Nanobody variants against a Flavobacterium RelE/ParE family toxin

The target is a type II toxin-antitoxin system RelE/ParE family toxin from Flavobacterium: MVKEVVWSEIAELQIKLISELYELQSSKLKAKNLIKEIVTSSMVLKKFPELGTKQEVYPARNYYYRYILTGHYKLIYFISNQSIVIATVFDTRQNPEKLNIFLNENF

The starting nanobody, numbered sequentially like the target, is: DVQLVESGGGVVQPGGSLRLSCVASGYSIRYYVMGWYRQAPGKEREKVAHILPSGTAGYADSAKGRFTISRDESKNTVYLQMNSLRPEDTAAYYCRAIDVLRYTEYWGQGTLVTVSS

Folding the sequences together gives this model.
Amino acid sequence: MVKEVVWSEIAELQIKLISELYELQSSKLKAKNLIKEIVTSSMVLKKFPELGTKQEVYPARNYYYRYILTGHYKLIYFISNQSIVIATVFDTRQNPEKLNIFLNENF
Amino acid sequence: DVQLVESGGGVVQPGGSLRLSCVASGYSIRYYVMGWYRQAPGKEREKVAHILPSGTAGYADSAKGRFTISRDESKNTVYLQMNSLRPEDTAAYYCRAIDVLRYTEYWGQGTLVTVSS
């Protein structure tokens, strides 16, 4: 069975902003390749939704989050009845507590 | 460092309209999710609306159909058009800016809206 991968509004915005930042700092080609790598890495979850590592979230959560890594980015997701939802794209070069706060505040 | 200044609050009768403005300085709103929140006396602060840089907007159930959030990047300003106001809309209204890449947020000082006959 294959579930659809769905990107949250925030995750879609994050990808667009990451692409814009890379385009300004490097090149359109490098930005395009980065986004392709992020999106392509998520496609494996269609067949193997439980492949990602469990993402610990304290103190309360409504979902069991998992992640996969692509370069410096965690693709944080959860599995629902009909889809795999990419909740946020987190740059691991920043304080990981920011991710915990984000996941507790929304969802 | 982003600074947010709200304006446009006031006293209005039920059924009336107000337009709130939030002017940002220090950084372009193009990089933020902008939002309006409100806090009535004795209640927790709640989301009213948000708007993404793309222009995609989302609303709390209490605001749908009556309120419209919009943004103008050239003026670095976010608006909340409030129509069909009710006494339960009485609150301090706050502008919020969220940097979704750095997971940081900024708040304005608030502007008071009073809906009474």

Every effect reported here comes from assessing a predicted structure, so structures and outcomes alike are computed rather than measured.

What does Tyr103Ser, in the nanobody's CDR3, do to the starting design?

Prediction: It is expected to hurt. Serine replaces a large aromatic ring with a small polar group, but neither design can be placed reliably on the target, so contacts cannot explain the result. The start remains the running best.

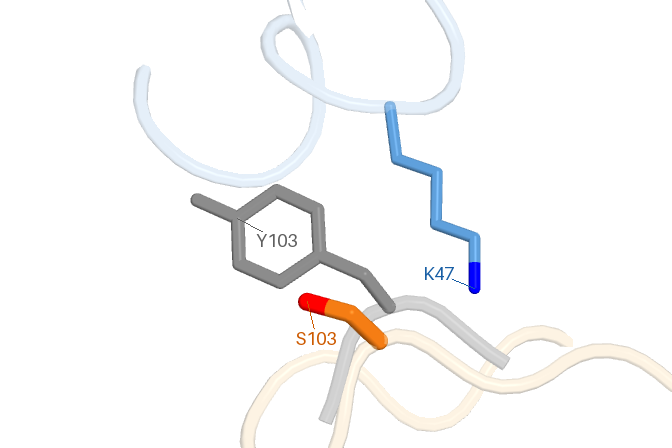
Tyr103Ser near target Lys47, with the old binder laid onto the new pose, the old side chain gray, the new one orange and target residues blue. Dashes in these pictures mark polar contacts in a single prediction; only those that persist from model to model count as bonds in the text.

How does His50Tyr in CDR2 fare?

Prediction: The calculation disfavors it. The larger ring leaves the binding position just as uncertain, so no particular contact can be blamed. His50 stays.

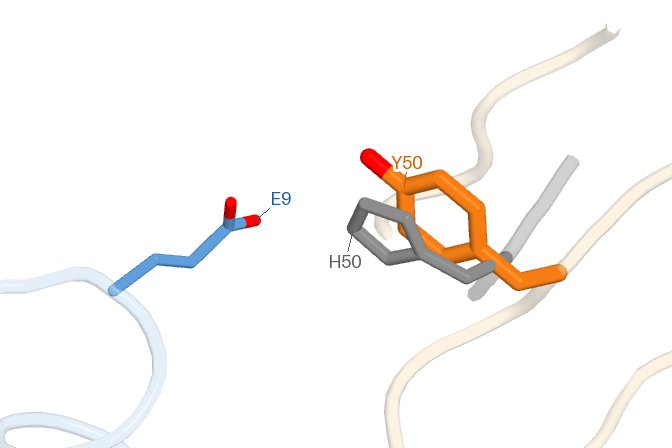
His50Tyr with target Glu9.

What happens with Gly58Lys in CDR2?

Prediction: This mutation is predicted to strengthen binding. The model now settles on a pose, in which Lys58 lies against target Glu9 and forms a salt bridge with it. Giving this acidic helix residue a positive partner plausibly helps locate the nanobody. The variant becomes the running best.

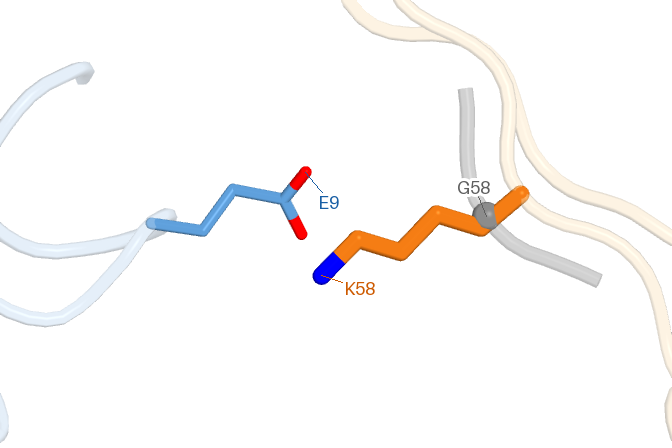
Gly58Lys with target Glu9.

Does Arg30Lys in CDR1 change anything?

Prediction: It is predicted to be harmless, with no clear gain. Arg30 forms a salt bridge with target Glu20, whereas lysine keeps the charge but finds no lasting partner. That bridge therefore seems to contribute little. The running best keeps Arg30.

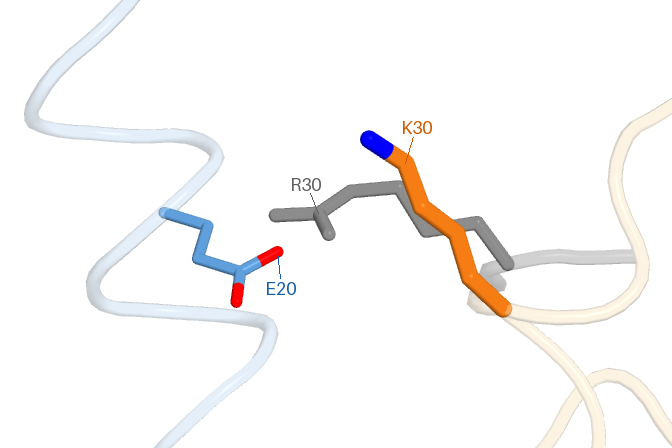
Arg30Lys with target Glu20.

What is the effect of Arg102Thr in CDR3?

Prediction: Threonine is predicted to boost binding. Both residues hydrogen-bond through their backbone to target Lys98, but threonine removes a positive charge near that lysine, which may ease repulsion.

The wider interface shifts too. Binder Tyr31 meets target Leu17, binder Val33 meets target Phe107, and framework Tyr37 hydrogen-bonds to target Glu105. Meanwhile binder Arg30 loses its bridge to target Glu20, and target Glu9 loses its hydrogen bond with binder His50 and its packing with binder Lys58. Thr102 joins Lys58 in the running best.

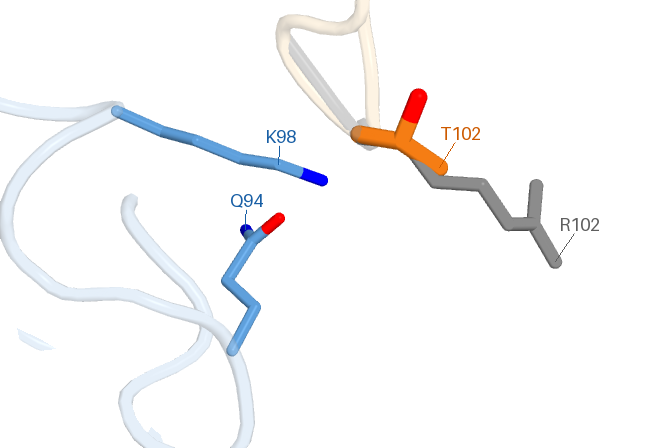
Arg102Thr with target Gln94 and Lys98.

What about Val33Leu+Tyr103Leu, in CDR1 and CDR3?

Prediction: The pair is strongly favored by the calculation. Leu33 keeps valine's contact with target Phe107. Tyr103 hydrogen-bonds to target Gln14, Thr88 and the Val89 backbone while resting against Phe90, Lys98, Leu99 and Phe102. Leu103 retains only the hydrophobic partners: Phe90, Leu99 and Phe102.

Binder Tyr37 gains packing against target Glu105, while binder Lys47, Val100 and Leu101 each give up a contact. Leucine may fit the nonpolar patch more comfortably than tyrosine, although neither mutation can be credited alone. Both enter the running best.

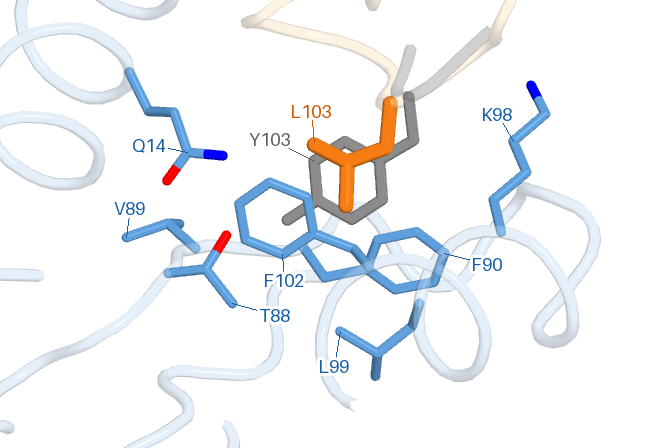
Tyr103Leu with target Gln14, Thr88, Val89, Phe90, Lys98, Leu99 and Phe102.

What does the reversal Thr102Arg do in this background?

Prediction: It is predicted to weaken binding greatly. Thr102 now only grazes target Phe90, Gln94 and Lys98, and arginine restores the backbone hydrogen bond to Lys98. However, binder Leu33 leaves target Phe107, and target Glu105 loses its packing with binder Tyr37 and its salt bridge with framework Lys47. Both comparisons suggest that a small neutral residue suits this spot better than a long cation. Thr102 stays.

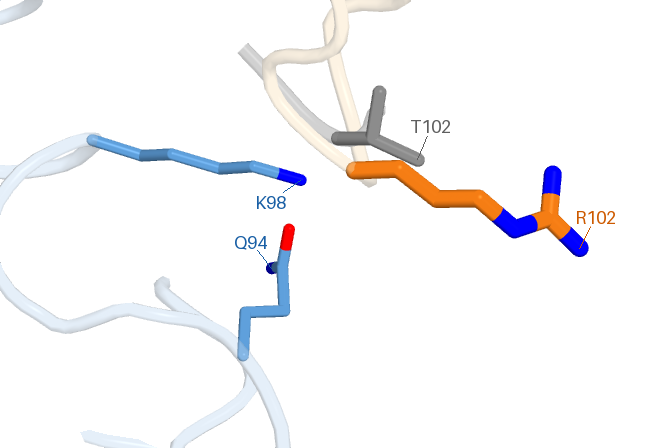
Thr102Arg with target Gln94 and Lys98.

How does Arg96His in CDR3 compare with the running best?

Prediction: It is expected to hurt badly. Arg96 forms a salt bridge with target Glu105, which the shorter, mostly neutral histidine hardly reaches. That glutamate also loses its bridge to binder Lys47 and ends up near the binder's own Glu105. An acid left uncompensated beside a like charge is a likely cost, and Arg96 is retained.

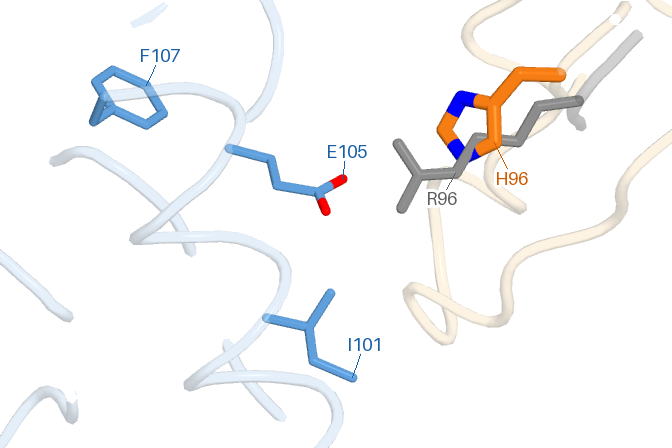
Arg96His with target Ile101, Glu105 and Phe107.

What follows from Arg30Ser+Ser54Asn, in CDR1 and CDR2?

Prediction: Together they are predicted to diminish binding. Position 30 has no consistent target contact with either residue. Ser54 hydrogen-bonds to target Glu9, while Asn54 merely brushes it. That lost bond is the likelier cause, though this pair cannot establish it. Neither mutation is kept.

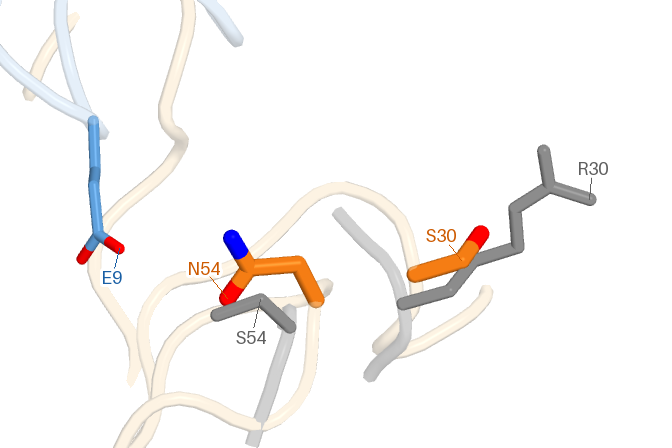
Ser54Asn+Arg30Ser with target Glu9.

How does Tyr31Pro+Val100Leu, in CDR1 and CDR3, fare?

Prediction: The combination is predicted to leave binding about the same. Pro31 contacts target Leu17 as tyrosine does. Leu100 keeps valine's contact with target Leu13 and its backbone hydrogen bond to Gln14, but trades Leu17 for Phe102.

Binder Arg96 gains a hydrogen bond to target Asn106, and binder Ile98 reaches target Phe102. These gains may offset the loss of binder Leu33's packing with target Phe107, and of the Tyr37 packing and Lys47 bridge to target Glu105. The running best is unchanged.

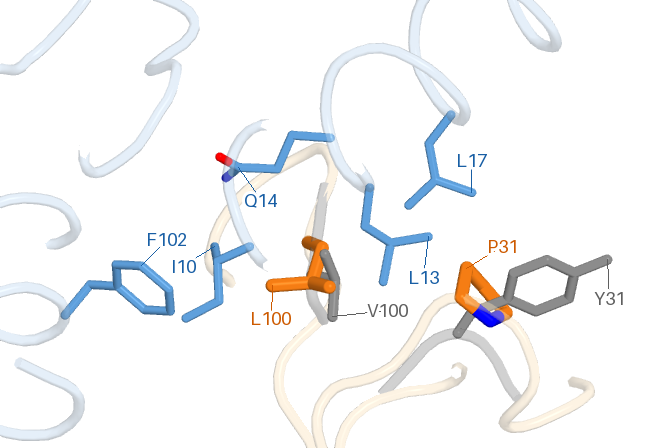
Val100Leu+Tyr31Pro with target Ile10, Leu13, Gln14, Leu17 and Phe102.

What does Ser54Asn do on its own?

Prediction: It is predicted to be very harmful. The hydrogen bond to target Glu9 disappears, and binder Tyr37, Lys47 and His50 lose contacts around target Glu105 and Phe107, despite gains elsewhere. Serine's short hydroxyl side chain seems to meet the carboxylate in a way the larger amide cannot. The contacts do not explain why the penalty is milder alongside Arg30Ser. Ser54 stays.

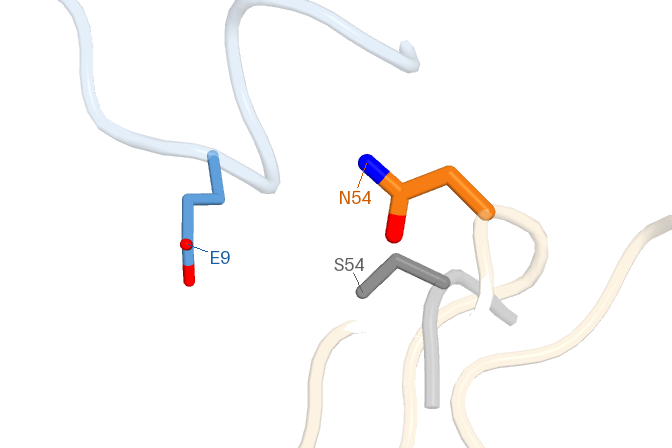
Ser54Asn with target Glu9.

What is the effect of Leu101Met in CDR3?

Prediction: The calculation strongly disfavors it. Both side chains rest against target Leu17 and Ile18, and the only loss is binder Leu103's contact with target Leu99. That hardly explains so large an effect, though branched leucine may seat the loop better than flexible methionine. Leu101 is retained.

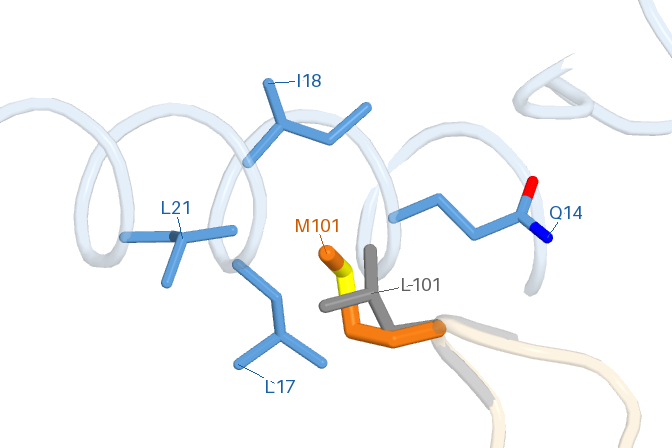
Leu101Met with target Gln14, Leu17, Ile18 and Leu21.

What happens with Tyr31Trp+Leu52Glu, in CDR1 and CDR2?

Prediction: This variant is predicted to weaken binding sharply. Trp31 preserves the contact with target Leu17. Leu52 nestles against target Glu9 and Ile10, whereas Glu52 gives up that packing and puts a negative charge beside Glu9. Repulsion is the natural suspect, although tryptophan's share is unknown. Both mutations are dropped.

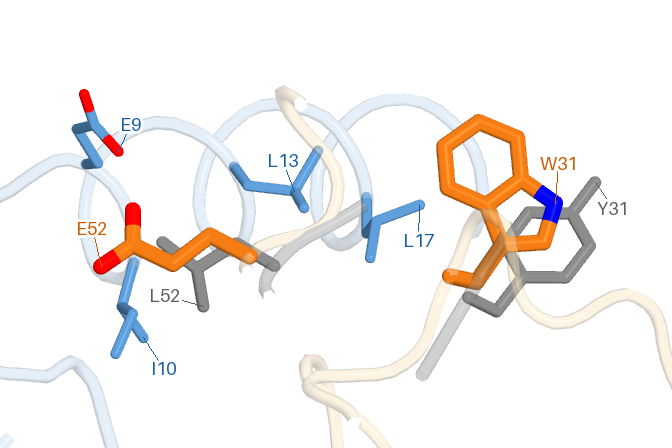
Leu52Glu+Tyr31Trp with target Glu9, Ile10, Leu13 and Leu17.

How does Val100Ser+Leu101Thr in CDR3 compare?

Prediction: It is expected to hurt severely. In the running best, binder Val100 and Leu101 cover target Leu13, Leu17 and Ile18, a hydrophobic stripe along one helix. With two small polar residues there, the model no longer finds a reliable pose, suggesting that this stripe needs nonpolar cover. Neither mutation is kept.

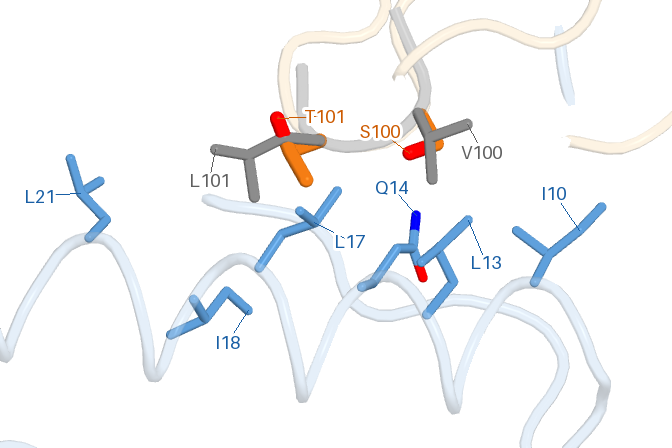
Leu101Thr+Val100Ser, laid onto the earlier design's pose, with target Ile10, Leu13, Gln14, Leu17, Ile18 and Leu21.

What does Arg96Phe do in CDR3?

Prediction: Phenylalanine is predicted to diminish binding. It exchanges the salt bridge to target Glu105 for contact with target Phe107, and binder Ile98 gains target Phe102. Binder Lys47 loses its bridge to the same glutamate. The new hydrophobic contacts may explain why the penalty is smaller than with histidine, but both variants point to the value of a positive charge. Arg96 stays.

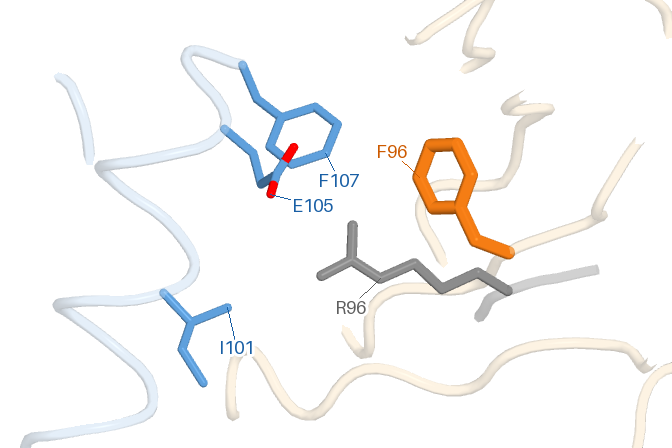
Arg96Phe with target Ile101, Glu105 and Phe107.

Does Tyr31Thr in CDR1 make a difference?

Prediction: It is predicted to be essentially neutral. Threonine contacts target Leu17, as tyrosine, proline and tryptophan all do, so this contact apparently needs no aromatic ring. The running best keeps Tyr31.

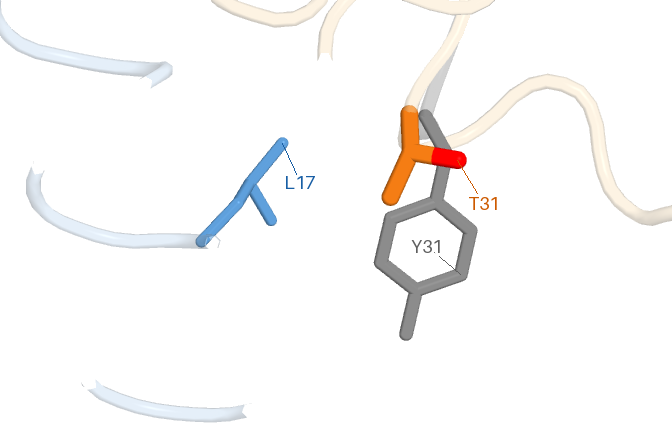
Tyr31Thr with target Leu17.

What about Leu52Gly+Thr104His, in CDR2 and CDR3?

Prediction: The pair is predicted to be very harmful. Without a side chain, Gly52 loses target Ile10 and scarcely meets Glu9. His104 loses threonine's hydrogen bond to target Lys98. Binder Ser54 gains contacts with target Glu9, but binder Thr56 loses its hydrogen bond there. Either the missing bulk or the lost bonds could be responsible, and neither mutation is kept.

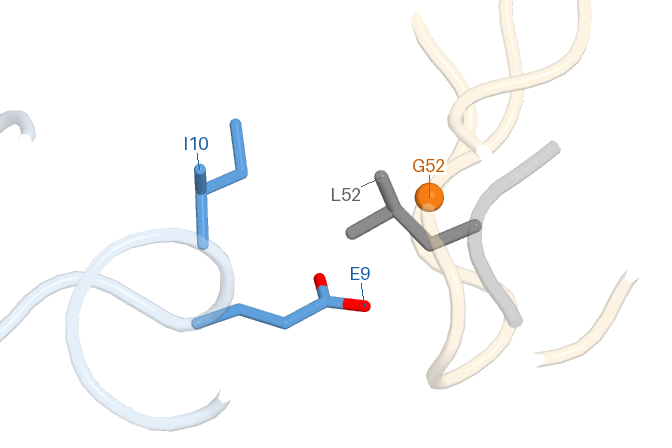
Leu52Gly with target Glu9 and Ile10.

What does Leu101Thr do by itself?

Prediction: Binding is predicted to weaken greatly. Threonine still touches target Leu17 but no longer reaches Ile18. Since methionine reaches both and also fares poorly, this position seems to depend on leucine's shape as well as its hydrophobicity. Leu101 stays.

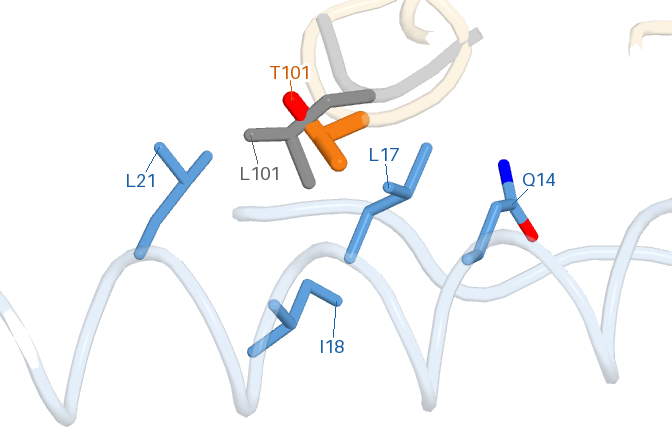
Leu101Thr with target Gln14, Leu17, Ile18 and Leu21.

How does Leu33Phe+Thr104Ser, in CDR1 and CDR3, fare?

Prediction: It is heavily disfavored by the calculation. Phe33 contacts target Ile10 and Phe102 in place of Phe107, and binder Tyr37 loses its packing against target Glu105. Ser104 keeps the hydrogen bond to target Lys98. The redirected ring is the more visible change, but threonine's missing methyl group could matter too. Both mutations are dropped.

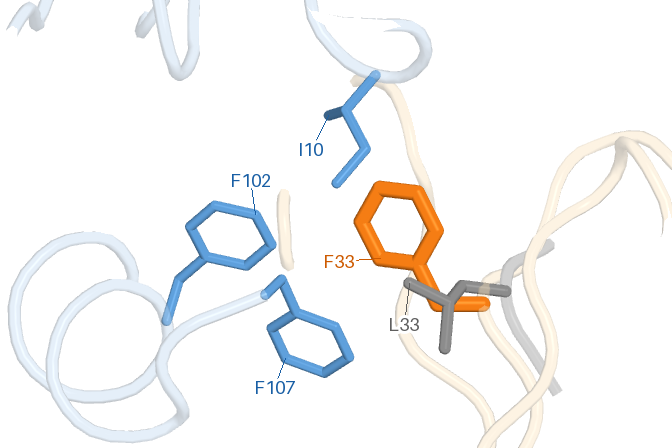
Leu33Phe with target Ile10, Phe102 and Phe107.

The best design overall carries Val33Leu+Gly58Lys+Arg102Thr+Tyr103Leu. It is predicted to bind far better than the start, with moderate confidence in the modelled interface. Its sequence is: DVQLVESGGGVVQPGGSLRLSCVASGYSIRYYLMGWYRQAPGKEREKVAHILPSGTAKYADSAKGRFTISRDESKNTVYLQMNSLRPEDTAAYYCRAIDVLTLTEYWGQGTLVTVSS

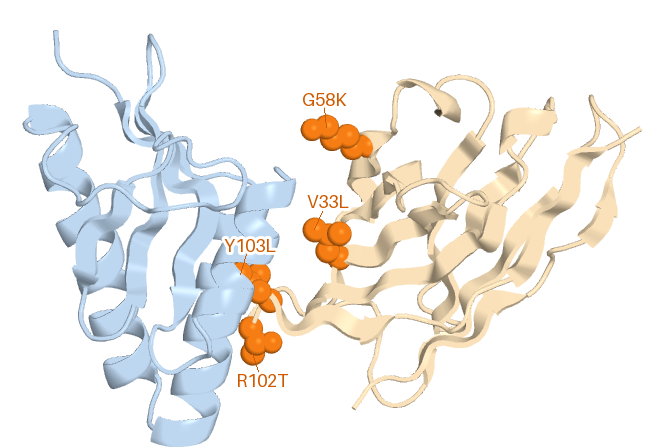
The final complex, with the target pale blue, the binder pale orange and side chains that differ from the start as orange spheres.

For this target, the predictions favor aliphatic side chains over its hydrophobic patches. Binder Val100 and Leu101 cover target Leu13, Leu17 and Ile18, with leucine preferred at 101. Binder Leu103 meets target Phe90, Leu99 and Phe102, and binder Leu33, His50 and Ile98 gather around target Phe107. Binder positions 30 and 31 appear more forgiving.

The predictions also favor well-matched polar partners. Target Glu105 takes positive charges from binder Arg96 and Lys47, plus a hydrogen bond from Tyr37. Target Glu9 takes hydroxyls from binder Ser54 and Thr56, with Leu52 packed alongside; binder Lys58 is helpful when introduced but makes no lasting contact in the final model. Beside target Lys98, small neutral threonines suit binder positions 102 and 104.

In the binder, the calculations argue against arginine at 102, asparagine at 54, removing the charge at 96, and polar or more flexible replacements at 101. On the weaker evidence of paired mutations, they also discourage an acid or glycine at 52 and an aromatic ring at 33.